Side-chain replacements in a minibinder against a DUF7689 domain-containing protein

The target is a DUF7689 domain-containing protein from an unclassified Okeania, and the sequence may be one domain of it.

Target sequence: MCGIRETFPGLSSDNYQLTSEPTTKYNGLAWAIGEQEKDRWWSPDPFGSYYWPHPVLREETLEAYTEVFQLYGYSRCPGNDEGFESGFEKVAIYCTEGKVLHTARQLSDGKWTSKLGKGQDISHKTLASLEGKSFGTVYRVLRRPKKSKNLL

Starting minibinder sequence: HLTAYERRKQRLPRPIGKLVREFEKKKAKSSEKEIRKDLKDFLDDFRGGDFLDGDRAEALDVVRALLAAYRAFKAQ

Modelled complex:
Amino acid sequence: MCGIRETFPGLSSDNYQLTSEPTTKYNGLAWAIGEQEKDRWWSPDPFGSYYWPHPVLREETLEAYTEVFQLYGYSRCPGNDEGFESGFEKVAIYCTEGKVLHTARQLSDGKWTSKLGKGQDISHKTLASLEGKSFGTVYRVLRRPKKSKNLL
Amino acid sequence: HLTAYERRKQRLPRPIGKLVREFEKKKAKSSEKEIRKDLKDFLDDFRGGDFLDGDRAEALDVVRALLAAYRAFKAQ
């Protein structure tokens, strides 16, 4: 069944791979930040049931998500450059009408990984291949220096 | 004919439309604590499974709107 390509029409047989890392311990934002080892979900929910770092406002906006990443050392890539840059790690924020719908994390080979819920992860060659109704469009690419200990 | 996105929504114990109708019926007789619990329970149905971050963002949008509507209703 090819439900993933129905959901993401930019995917083709040669631009993504399913990965085998299912988990319910953390969500895509937690993974993108690099905080997956703390086993918690990140969400700006209005009840405080999920983790959201102070002092960022609890809202789903591009501005709030950008501030979260900035607290964790990220800054904007000039021109939203998606290319691999040695010595940096990158993330991308997908939005529709100012509302964040997804975050992706760049792999060491320059491809991207995305969590599609608790069970299904993919690696994908381009950010554009996941654009559409479900995730919106890429609005911001951010980068931060890699820690030298993690450069392998 | 439903998209994969719409099919995921149909698997909720309570579709968004039903949540809104129940909210309208009970807001006059319910405390904010009761409303917040119901809305929180609804959000918890979006954890994991087939739901994407965008599905949860939509659910958050609805929940925020209903909580704001409740507070406005009670402030009259």

All structures and outcomes described here are computer predictions, and no binding has been measured.

The first variant combines Asp53Glu and Arg64Asp in the binder's third helix. Asp53 packs against target His102, while Arg64 forms a salt bridge with target Glu60, rests on Pro46 and hydrogen-bonds to the backbone of Pro44 and Arg58. The variant scores far below the starting design and has no reliably predicted binding position. Aspartate at 64 cannot donate those hydrogen bonds and would probably repel Glu60, although the longer side chain at 53 may also contribute.

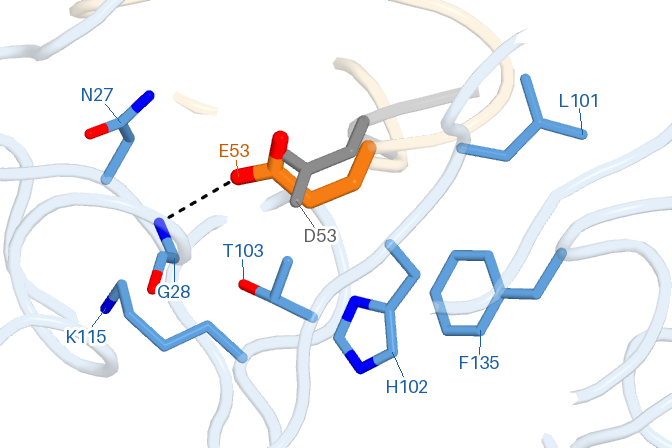
Asp53Glu near target Asn27, Gly28, Leu101 and His102, with the old side chain in gray, the new one in orange and target residues in blue. Throughout, dashed lines are the polar contacts of just the one model drawn; the text follows the consensus of the predictions, so the two can differ.

Tyr5Asp alters a residue in the binder's first helix that has no consistent contact with the target. This variant scores far below the starting design, and its placement becomes uncertain. The contacts do not explain the loss, though aspartate is a poor helix former and could unsettle the binder itself.

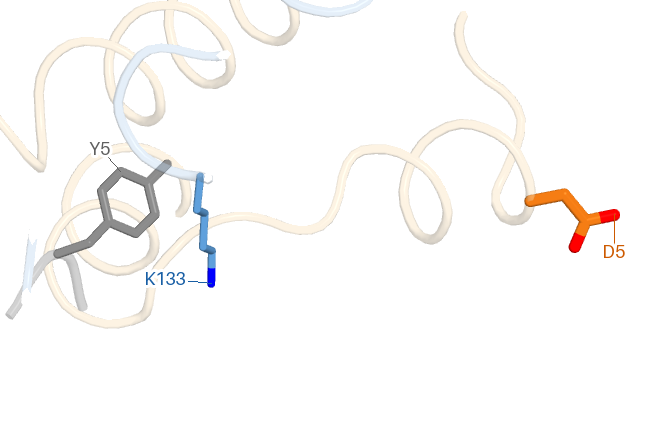
Tyr5Asp near target Lys133, with the variant superimposed on the earlier design's pose.

Tyr5Met changes the same position and is paired with Phe51Gln, in the loop between the binder's second and third helices. Phe51 only grazes target Gly117. The pair scores far below the starting design, with no dependable model of the complex. Little direct contact is at stake, so one or both aromatic rings may instead support the binder's shape.

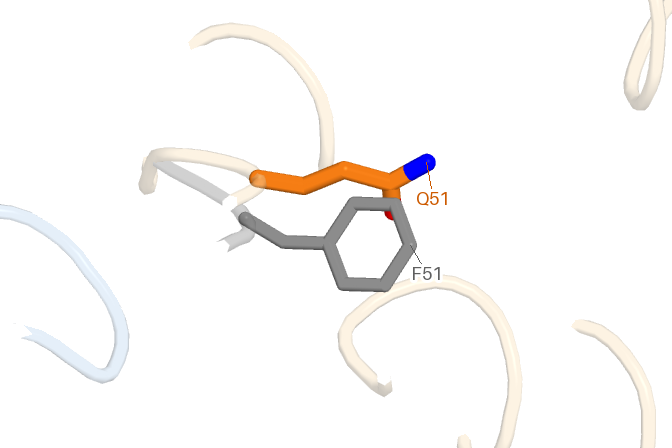
Phe51Gln, with no target residue close enough to be drawn.

Arg56Met and Val63Trp both fall in the binder's third helix, where Arg56 lies against target Trp41 and Val63 against target Phe47. The result scores far below the starting design and cannot be positioned with confidence. A tryptophan at 63 may crowd Phe47, which several binder side chains already surround, but the effect of the methionine cannot be separated from this.

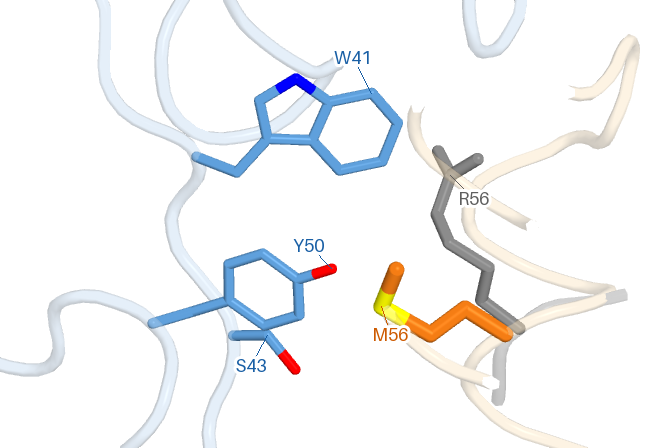
Arg56Met beside target Trp41, Ser43 and Tyr50.

The next variant carries Leu52Tyr and Asp53Leu. The binder's loop residue Leu52 contacts a hydrophobic group of target residues, Phe8, Leu116 and Phe135, and Asp53 adjoins target His102. Together the replacements score far below the starting design, leaving the binding arrangement unresolved. Tyrosine may be too bulky or polar for the leucine's site, and leucine at 53 gives up a side chain able to accept hydrogen bonds. Either could be responsible.

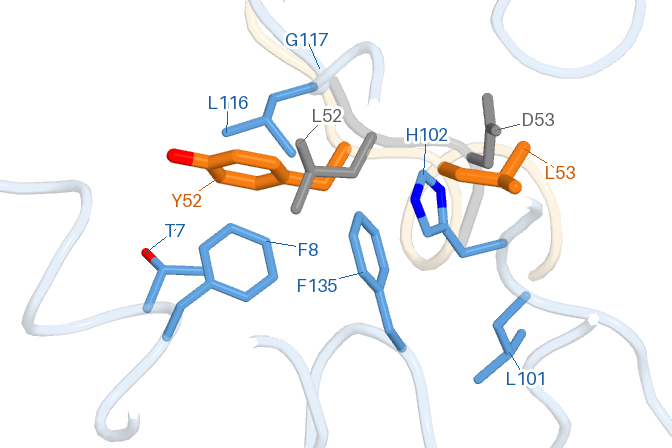
Leu52Tyr and Asp53Leu among target Phe8, Leu101, His102, Leu116 and Phe135.

Arg56Lys, made alone, keeps the positive charge on the binder residue that leans on target Trp41. It scores below the starting design. Lys56 still contacts Trp41, and binder Leu43 gains a backbone hydrogen bond to target Tyr50. Charge alone is evidently not enough here, and the flat guanidinium group of arginine probably suits the aromatic surface better than the small amino group of lysine.

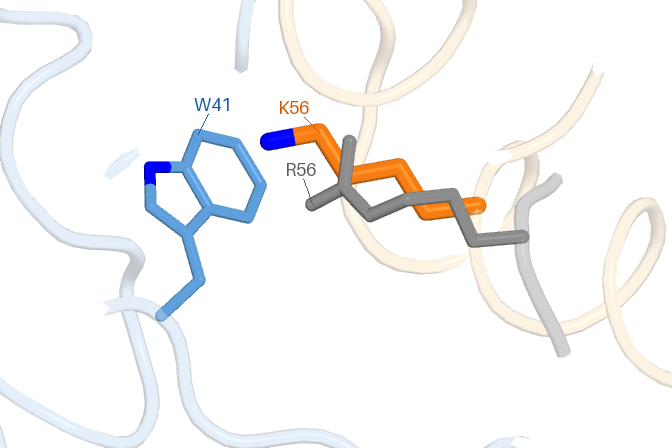
Arg56Lys beside target Trp41.

Leu43Ala shortens a side chain in the binder's second helix that packs against target Phe47. The variant scores far below the starting design, and the prediction no longer settles on a pose. This single replacement shows that the leucine matters, most likely because alanine leaves a gap in the hydrophobic wall around Phe47.

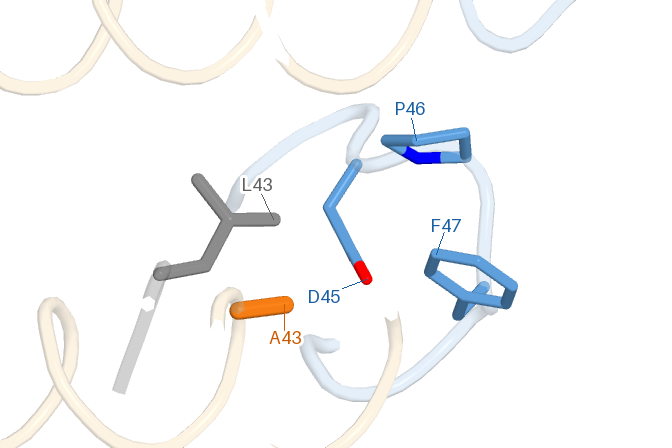
Leu43Ala near target Asp45, Pro46 and Phe47.

Leu52Phe is tested with Ala57Lys. Binder Leu52 sits against target Phe8, Leu116 and Phe135, and Ala57, in the third helix, lightly contacts target Glu60, Lys99, Val100 and Leu101. This combination scores far below the starting design, without a trustworthy pose. The ring at 52 may fit poorly, or the long lysine may lack room and bring its charge too near Lys99.

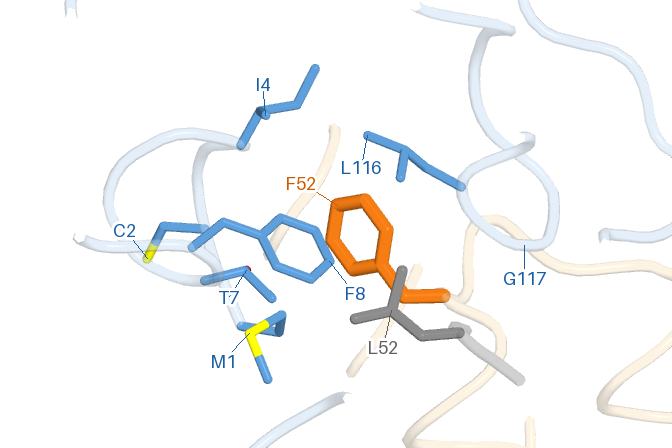
Leu52Phe near target Ile4, Thr7, Phe8 and Leu116.

Gly49Lys and Leu52Tyr change two residues of the binder's loop. Gly49 brushes target Lys118, and Leu52 has the hydrophobic contacts just described. The variant scores far below the starting design, and its orientation on the target is unclear. Lysine at 49 could repel Lys118. All the variants with an aromatic residue at 52 fare badly, which suggests a preference for leucine, although each carries a second replacement.

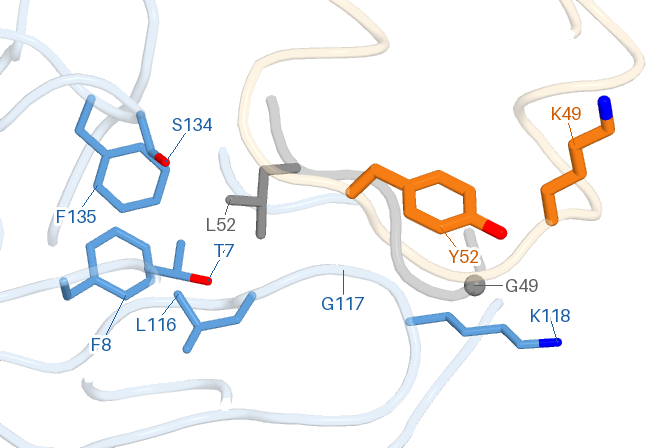
Leu52Tyr and Gly49Lys near target Phe8, Leu116, Lys118 and Phe135, with the variant superimposed on the earlier design's pose.

Leu60Asp puts a negative charge in the binder's third helix, where the leucine packs against target Pro44, Asp45 and Glu60. It scores far below the starting design and yields no convincing complex. The likely cost is twofold, since a nonpolar contact is lost and a carboxylate arrives beside two acidic target residues.

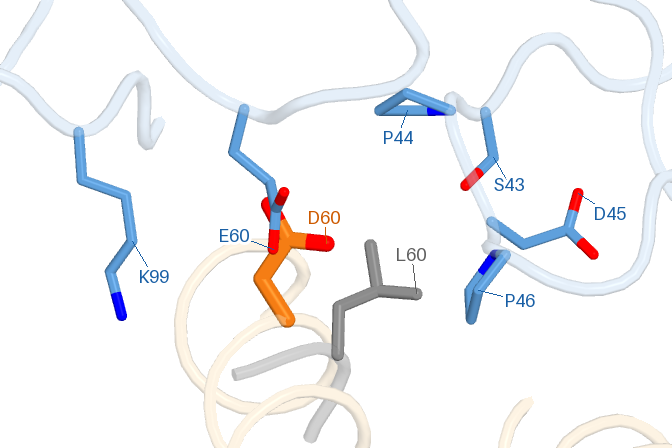
Leu60Asp near target Pro44, Asp45, Glu60 and Lys99, with the variant superimposed on the earlier design's pose.

Arg36Val and Arg56Trp replace two binder arginines, the first touching target Phe47 from the second helix and the other touching target Trp41. The variant scores above the starting design and becomes the best design so far, with both replacements carried forward. Val36 keeps the Phe47 contact, while Trp56 packs against target Ser43 and Tyr50 and hydrogen-bonds to Ser43. Elsewhere, binder Arg47 gains a hydrogen bond to the backbone of target Thr24, Phe51 meets target Trp41 and Leu67 reaches target Phe47, while binder Asp44 loses a hydrogen bond to Tyr50. A broad, flat hydrogen-bond donor at 56 would fit the poorer results with lysine and methionine, but Val36 may share the credit.

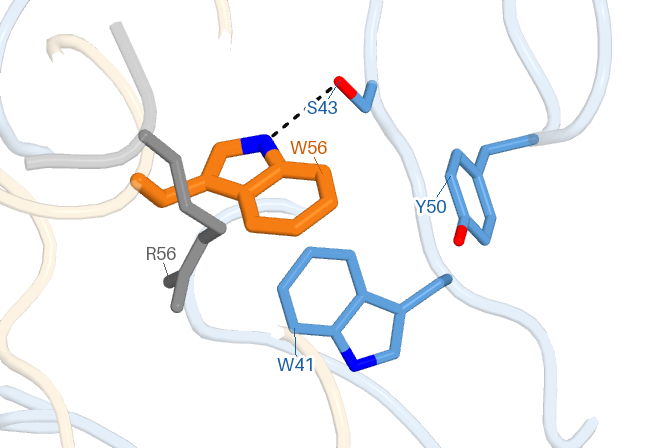
Arg56Trp beside target Trp41, Ser43 and Tyr50.

Asp44Glu, Gly48Lys and Gly49Gln alter the end of the binder's second helix and the adjoining loop. In the current model, Asp44 and Gly48 make backbone hydrogen bonds with target Tyr50 and Lys118, respectively, and Gly49 lightly touches Lys118. The three together score above the best design so far and are retained. Glu44 keeps the backbone bond and adds another hydrogen bond to Tyr50, plausibly through its longer reach. Lys48 gives up the Lys118 bond and grazes target Thr24, Gln49 stays marginally in contact with Lys118, and binder Phe51 leaves Trp41. Replacing the glycines might also stiffen the segment, so no single replacement can be credited.

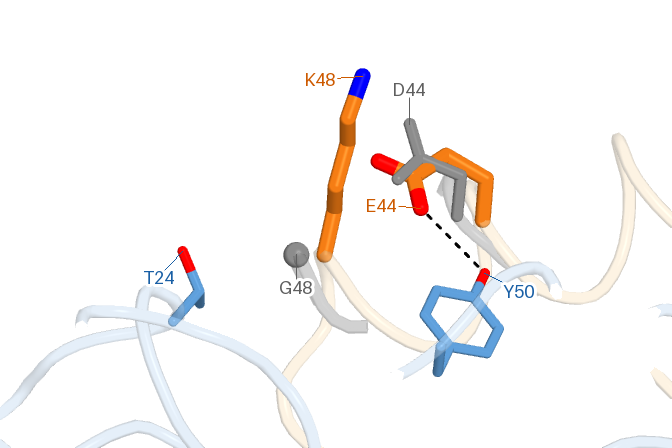
Asp44Glu and Gly48Lys near target Thr24 and Tyr50.

Lys48Ile and Gln49Glu revisit two of these binder positions, which make only glancing contact with target Thr24 and Lys118. This variant scores far below the best design so far, and the binder's position becomes doubtful. Such slight contacts do not account for the drop. Branched isoleucine may suit the helix end poorly, or the shift toward negative charge may be unfavorable.

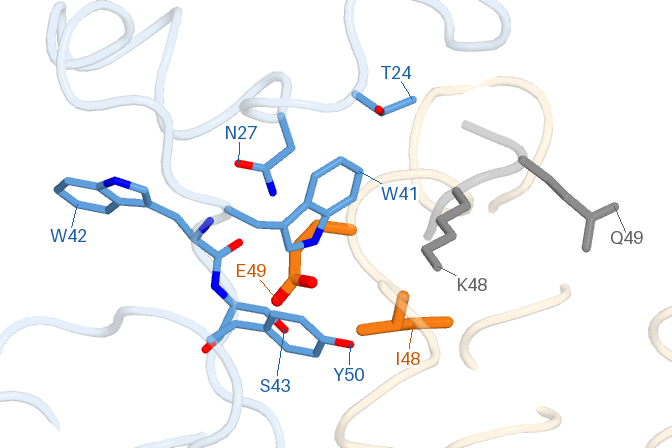
Lys48Ile and Gln49Glu near target Thr24, Asn27, Trp41 and Tyr50, with the variant superimposed on the earlier design's pose.

Pro13Ala replaces a proline in the binder's first helix that has no persistent contact with the target. It scores above the best design so far and is carried forward. Ala13 likewise makes no steady contact, but binder Tyr5 now packs against target Lys133 and Ser134, and binder Arg8 hydrogen-bonds to Ser134. In exchange, binder Leu52 loses its contact with target Phe8, Asp53 a hydrogen bond to His102, and Asp61 its packing against Lys99. Proline interrupts helical hydrogen bonding, so alanine probably permits a more regular helix whose beginning can lie against the target.

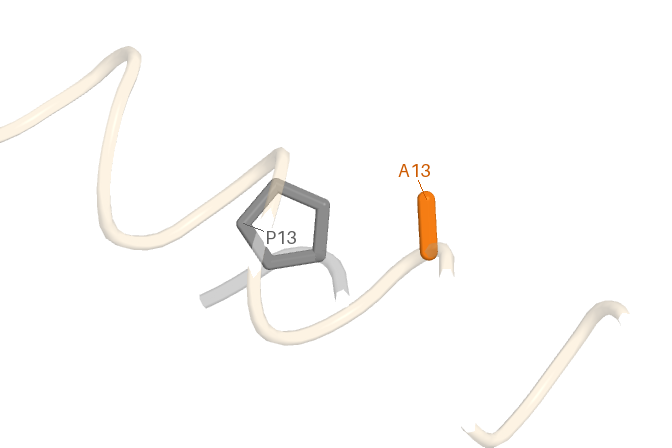
Pro13Ala, with no target residue close enough to be drawn.

Leu43Ala, Val63Ser and Leu67Ile change three binder residues that all pack against target Phe47. The variant scores far below the best design so far, with no well-defined placement. Two side chains shrink, one of them becoming polar, and the third changes shape, which probably opens the pocket around the ring. Leu43Ala is already very damaging alone in the starting design, so the cost of the other two remains unknown.

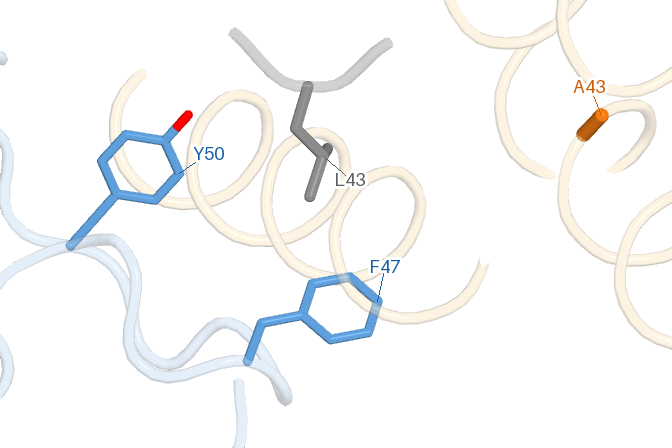
Leu43Ala near target Phe47 and Tyr50, with the variant superimposed on the earlier design's pose.

Arg7Pro and Arg64Gln remove two charged side chains from the binder. Arg7, in the first helix, forms a salt bridge with target Glu6, and Arg64 retains its contacts with target Pro44, Pro46, Arg58 and Glu60. The pair scores below the best design so far. Pro7 has no lasting target contact, and Gln64 keeps only the packing against Pro46. Binder Ala4 also loses contact with Glu6, and Tyr5 and Arg8 with Ser134. Proline probably distorts the first helix while glutamine fails to reproduce the arginine's polar network, and their shares of the loss cannot be separated.

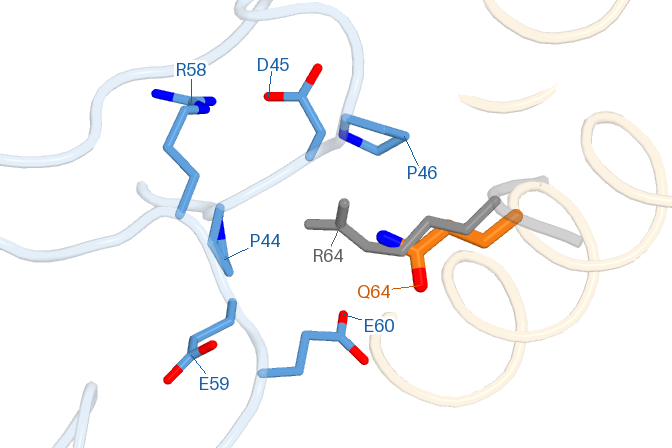
Arg64Gln near target Pro44, Pro46, Arg58 and Glu60.

The best design overall carries Pro13Ala, Arg36Val, Asp44Glu, Gly48Lys, Gly49Gln and Arg56Trp. It scores far above the starting design, and its interface is predicted with confidence.

Final minibinder sequence: HLTAYERRKQRLARPIGKLVREFEKKKAKSSEKEIVKDLKDFLEDFRKQDFLDGDWAEALDVVRALLAAYRAFKAQ

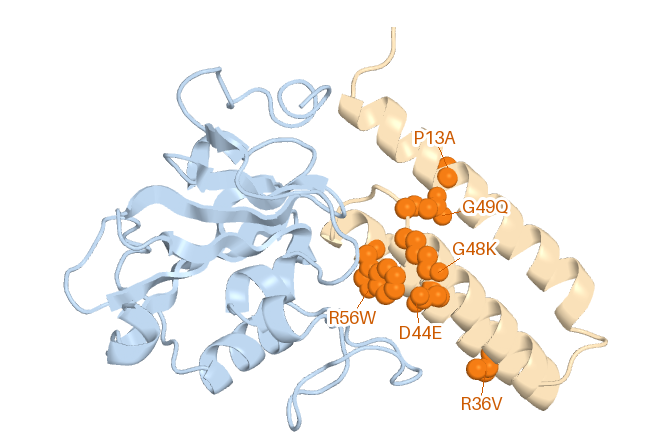
The final complex, with the target in pale blue, the binder in pale orange and side chains that differ from the start as orange spheres.

The predictions favor a binder that encloses target Phe47 with Val36, Leu39, Lys40, Leu43, Val63 and Leu67, and the clearest evidence is for keeping leucine at 43. They also favor nonpolar Leu60 against target Pro44, Asp45, Pro46 and Glu60. From variants with several replacements, they suggest tryptophan at 56 against target Trp41, Ser43 and Tyr50, and leucine at 52 against target Leu116 and Phe135.

Around this core, the favored model pairs binder Arg64 with target Glu60 and nearby backbone, Asp61 with Lys99, Glu44 with Tyr50, and Arg47 with the Thr24 backbone. Binder Asp53 bonds to the backbone of target Gly28 and Leu29, and Gly54 to that of Leu101. A first helix without proline at 7 or 13 appears to help binder Ala4, Tyr5, Arg7 and Arg8 reach target Glu6, Lys133 and Ser134. The predictions argue against alanine at binder position 43, lysine at 56 and aspartate at 5 or 60, and, less directly, against aromatic residues at 52 or 63 and the loss of arginine at 64.